Scientist: The target is a BglG family transcription antiterminator from Bacilli: MGTAQLLLLKLKNQFPNELNILGTTEYYELKKQPLYDIDFVISTIPIPEKLPVPVIQISTLLGNQDVSKIEKLVHHDFEIIENYMRKSFTYLKRDFSSKEEVIYFLGDRLMEDGIVNSNFIHSVLERENYSPTSFGNLVAIPHPMDPQVNDTFWSIVTLKQPIQWDDKPVQFICLLNVSKQNQMEESKPMYDVLMKLLDNRRIIHRLLQCETYEELKKVLRSL

The starting binder is this nanobody: QVQLQESGGGLVQPGGSLRLSCSASGSIANFDSMGWYRQALGKQRELVANILRDGKEYYIDSVKGRFTISRDNAKNMVYLQMNSLKPEDTAVYFCNARKFLNKLGLIPESYWGQGTQVTVSS

Numbering runs sequentially along each chain, without an antibody scheme. How does the binder sit?

Colleague: The structures are computed, so every effect on binding is a prediction rather than a measurement. In CDR3, L104 nestles among target F135, I141, Y191, L194 and M195, while R98 pairs with target D146. CDR1 and CDR2 meet target Y130, and the framework covers target E126.

Scientist: Binder Y58 touches target N129, and F100 touches target Y130 and M145. What's the verdict on Y58P+F100I?

Colleague: Unfavourable, with weaker predicted binding. No reliable pose emerges. Proline may distort the CDR2 strand, or isoleucine may replace the ring poorly.

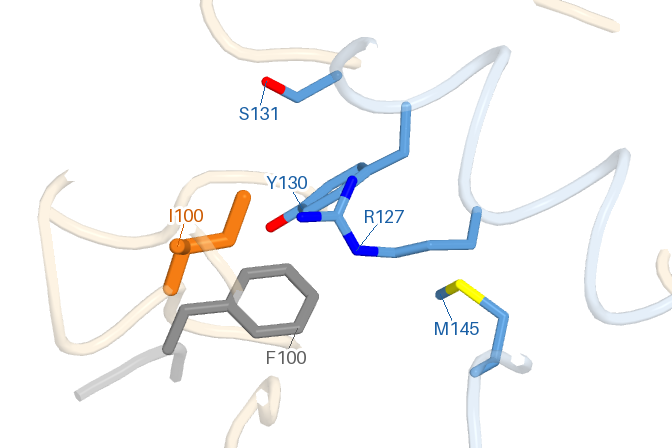
F100I near target Y130 and M145, with the old side chain gray, the new one orange and target residues blue. In every panel, a dashed line is a polar contact in that particular model; the discussion ignores those that don't recur across predictions.

Scientist: Binder L52 rests on target Y130, and N102 on target Y191. Is L52P+N102L neutral?

Colleague: No, it's predicted to be detrimental, so the start remains the incumbent. The placement is too uncertain to explain why, though proline could again strain CDR2.

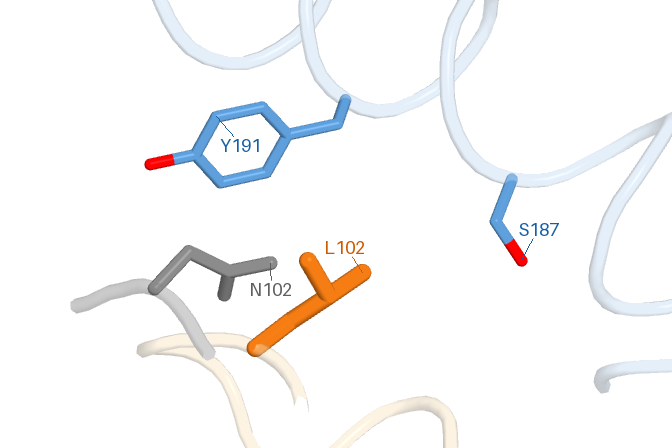
N102L beside target S187 and Y191.

Scientist: L52F+N102D+P108K changes those same residues plus P108, which grazes target M145. How would you classify it?

Colleague: Enhancing, by prediction, and it becomes the incumbent. F52 spans target N129 and Y130, D102 stays against target Y191, and K108 hydrogen-bonds to target M145's backbone. Broader packing and that bond may help, but no swap is isolated.

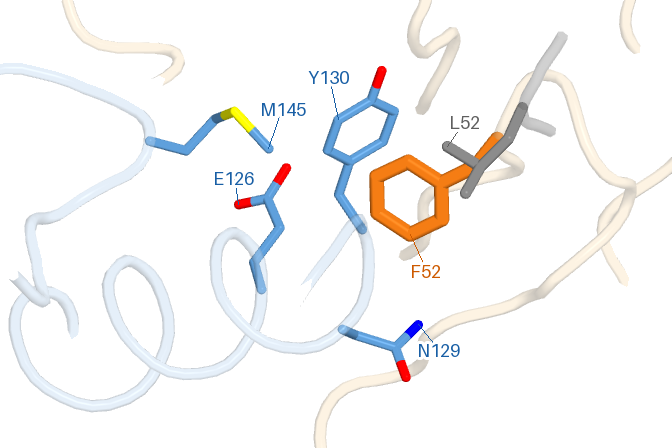
L52F among target E126, N129, Y130 and M145.

Scientist: Binder D54 has no stable contact, while R98 touches target M145 and forms the D146 salt bridge. What's the expected effect of D54N+R98K?

Colleague: It's expected to enhance binding, and both swaps carry forward. K98 preserves arginine's contacts, while N54 lies against target Y130 and bonds to its backbone. Asparagine can donate a hydrogen bond where aspartate cannot, a plausible contribution.

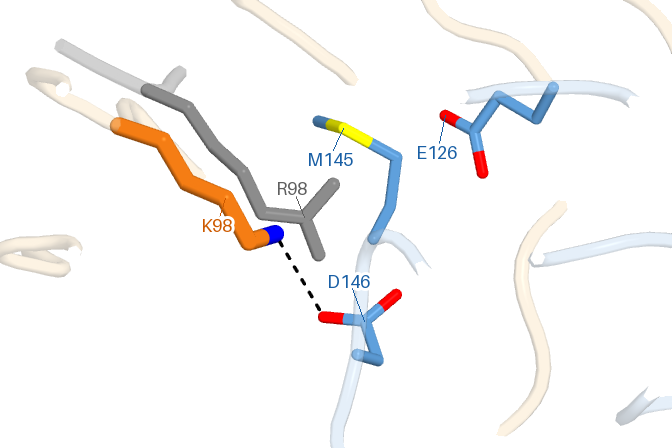
R98K near target E126, M145 and D146.

Scientist: Binder K98 holds that bridge, L104 contacts target F135, Y191, M195 and L198, and G105's backbone bonds to target H143. Is binding lost with K98S+L104Y+G105R?

Colleague: Yes, predicted binding declines sharply, leaving no trustworthy pose. Serine removes the bridging charge, and the two larger side chains probably crowd the pocket.

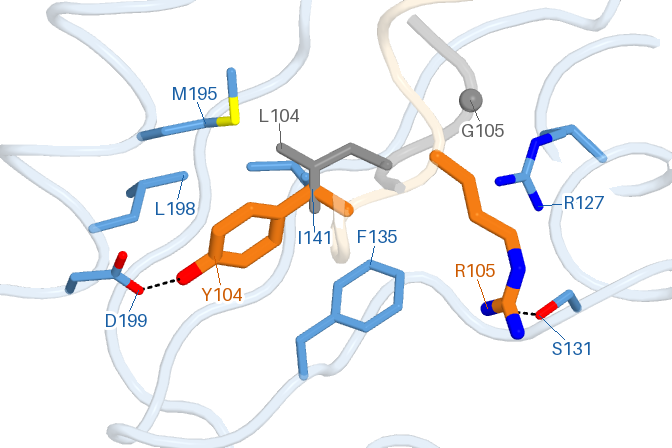
L104Y+G105R among target R127, F135, M195 and L198.

Scientist: Binder F52 covers target E126, Y130 and M145, and G105 still bonds to target H143. What's the verdict on F52I+G105K?

Colleague: Strongly unfavourable in the prediction, with no dependable placement. Lysine may be too long for position 105, although losing the ring at 52 could also matter.

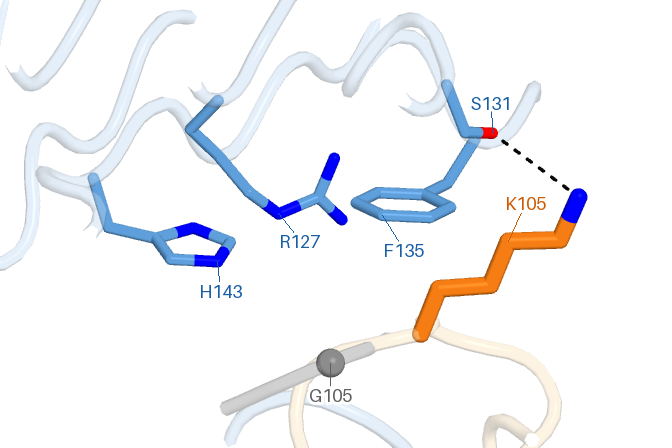
G105K near target R127, F135 and H143.

Scientist: Next to that glycine, binder L106 touches target H143, L176 and Y191. Is G105A+L106I neutral?

Colleague: No, it's predicted to be beneficial, making this variant the incumbent. A105 keeps the backbone bond, I106 contacts target H143 and L176, and K108 gains a bond to target P144's backbone, though D32 leaves target Y130. Alanine and the β-branched isoleucine may steady the loop with little added bulk.

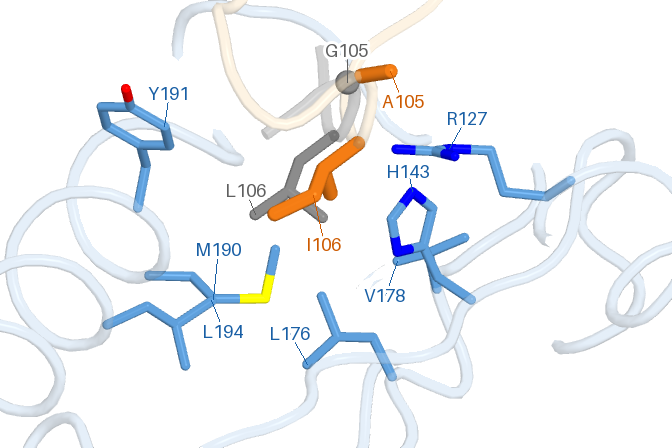
G105A+L106I near target R127, H143, L176 and Y191.

Scientist: Binder N54 bonds to target Y130's backbone, and F100 lies against target Y130 and M145. What should I expect from N54D+F100V?

Colleague: It's expected to diminish binding. D54 has no lasting contact, and V100 reaches only target Y130. Losing a donor and shrinking the hydrophobic surface probably outweigh binder D32's renewed bond to that tyrosine.

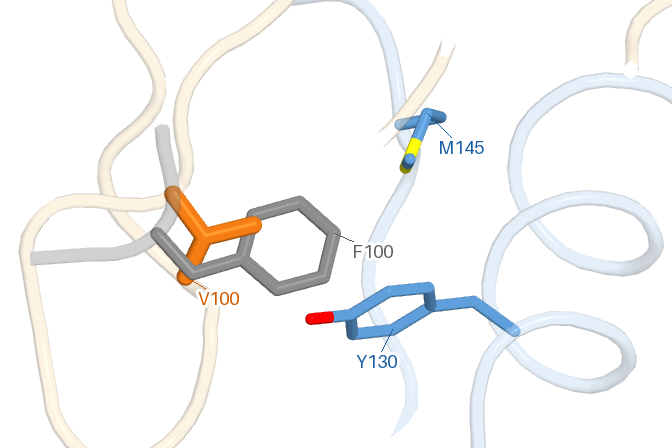
F100V beside target Y130 and M145.

Scientist: Binder F52 and N54 both meet target Y130, while L104 contacts target F135, Y191 and M195. Is binding lost with F52N+N54V+L104A?

Colleague: Yes, modelled binding falls steeply. N52 retains only target Y130, V54 disengages, and A104 keeps just its backbone bond to target R127. The vacated hydrophobic pocket is one likely cost among several.

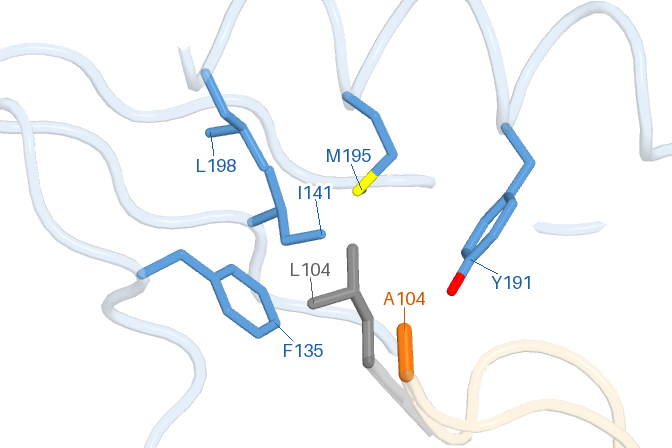
L104A among target F135, Y191 and M195.

Scientist: Binder S33 brushes target M145, and the incumbent's L104 fills that pocket. What's the verdict on S33N+L104I?

Colleague: Unfavourable, with much weaker predicted binding. N33 settles against target M145. I104 makes backbone bonds to target R127 and H143 and touches F135 and Y191, but misses M195. Leucine's shape may matter, though these contacts hardly explain so large a drop, and S33N could contribute.

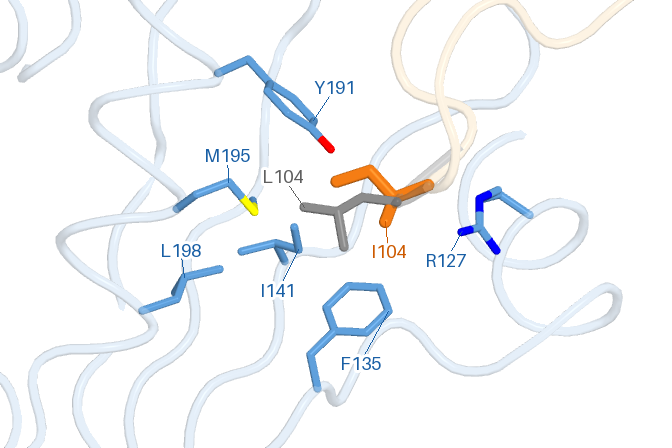
L104I near target R127, F135, Y191 and M195.

Scientist: Binder E57's backbone bonds to target N129, and I106 touches target H143 and L176. Is E57Y+I106F enhancing, neutral or detrimental?

Colleague: Detrimental, as modelled. Y57 keeps the bond, and F106 adds target V178, M190 and Y191 to isoleucine's partners. The contacts don't explain the decline; perhaps the ring fits only with strain.

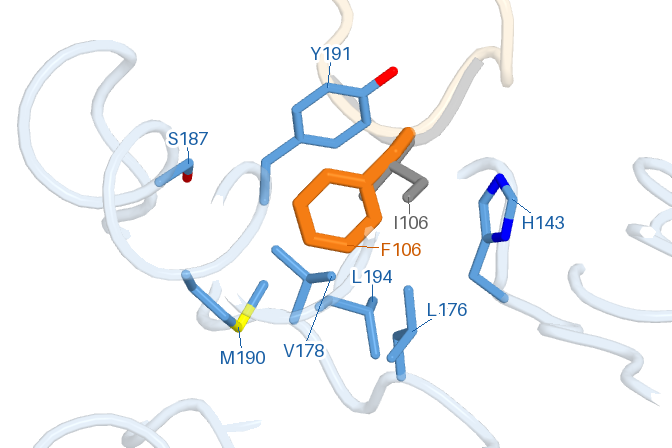
I106F among target H143, L176, V178, M190 and Y191.

Scientist: Besides E57's bond, binder Y58 contacts target L125, E126 and N129, and I107 contacts target M184 and S187. What's expected of E57T+Y58F+I107F?

Colleague: It's expected to enhance binding and becomes the incumbent. T57 and F58 preserve those contacts, F107 additionally reaches target Y191, and framework I60 meets target H122. Extra aromatic packing may help, though the swaps can't be credited separately.

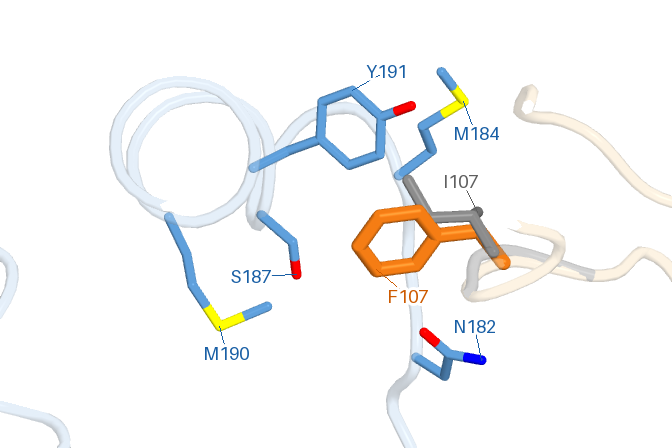
I107F near target M184, S187 and Y191.

Scientist: Binder F52 covers target E126, Y130 and M145, and F58 covers target L125, E126 and N129. Is binding lost with F52N+F58R?

Colleague: Yes, predicted binding drops greatly. The binder shifts, with N52 only skimming target Y130. R58 bonds to target N129's backbone and forms a salt bridge with target D166, apparently poor compensation for two rings lying against the helix.

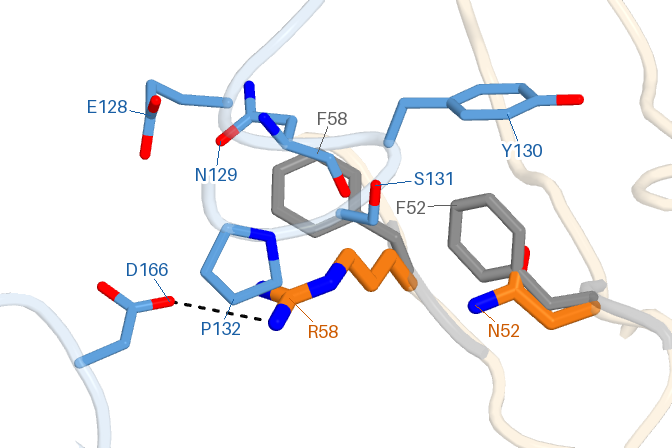
F52N+F58R near target N129, Y130, P132 and D166, with the old binder overlaid on the new pose.

Scientist: With binder F58 on that helix and L104 against target F135, Y191 and M195, is F58K+L104R neutral?

Colleague: No, it's predicted to be highly detrimental. K58 retains only target E126, and R104 loses target Y191. Putting charge in a hydrophobic pocket probably compounds the lost packing.

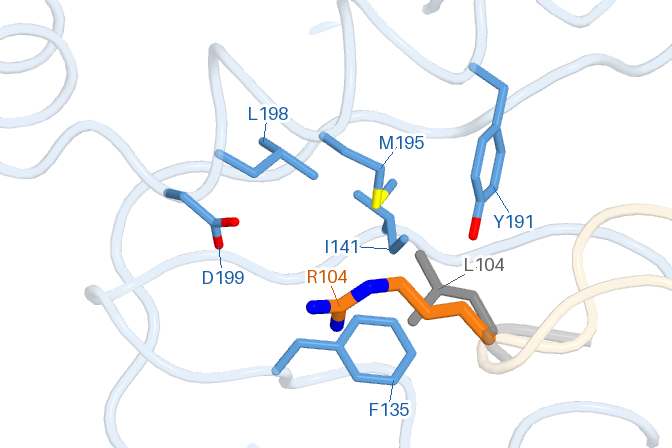
L104R among target F135, Y191, M195 and D199.

Scientist: Which design comes out best overall?

Colleague: The incumbent carrying L52F+D54N+E57T+Y58F+R98K+N102D+G105A+L106I+I107F+P108K. Its interface is confidently modelled, and its predicted binding is far better than the start's: QVQLQESGGGLVQPGGSLRLSCSASGSIANFDSMGWYRQALGKQRELVANIFRNGKTFYIDSVKGRFTISRDNAKNMVYLQMNSLKPEDTAVYFCNAKKFLDKLAIFKESYWGQGTQVTVSS

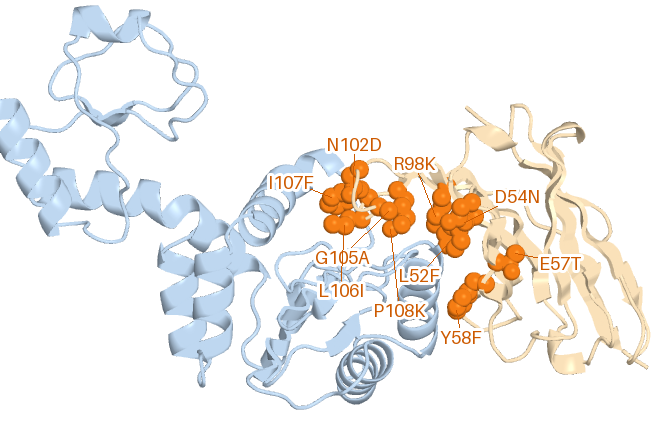
The final complex, with the target pale blue, the binder pale orange and side chains differing from the start as orange spheres.

Scientist: What does this target want from a binder?

Colleague: In CDR3, the predictions favour leucine at 104 against target F135, Y191 and M195, a small residue at 105 whose backbone bonds to target H143, an aliphatic side chain at 106, and phenylalanines at 100 and 107. Lysine suits 98, pairing with target D146, and 108, reaching target P144's backbone. In CDR2, they favour rings at 52 and 58 along target L125 to Y130, with a hydrogen-bond donor at 54.

They disfavour proline at 52 or 58, polar replacements for those rings, long charged residues at 105, and every tested departure from leucine at 104. Because the swaps come in groups, each positional preference remains an inference.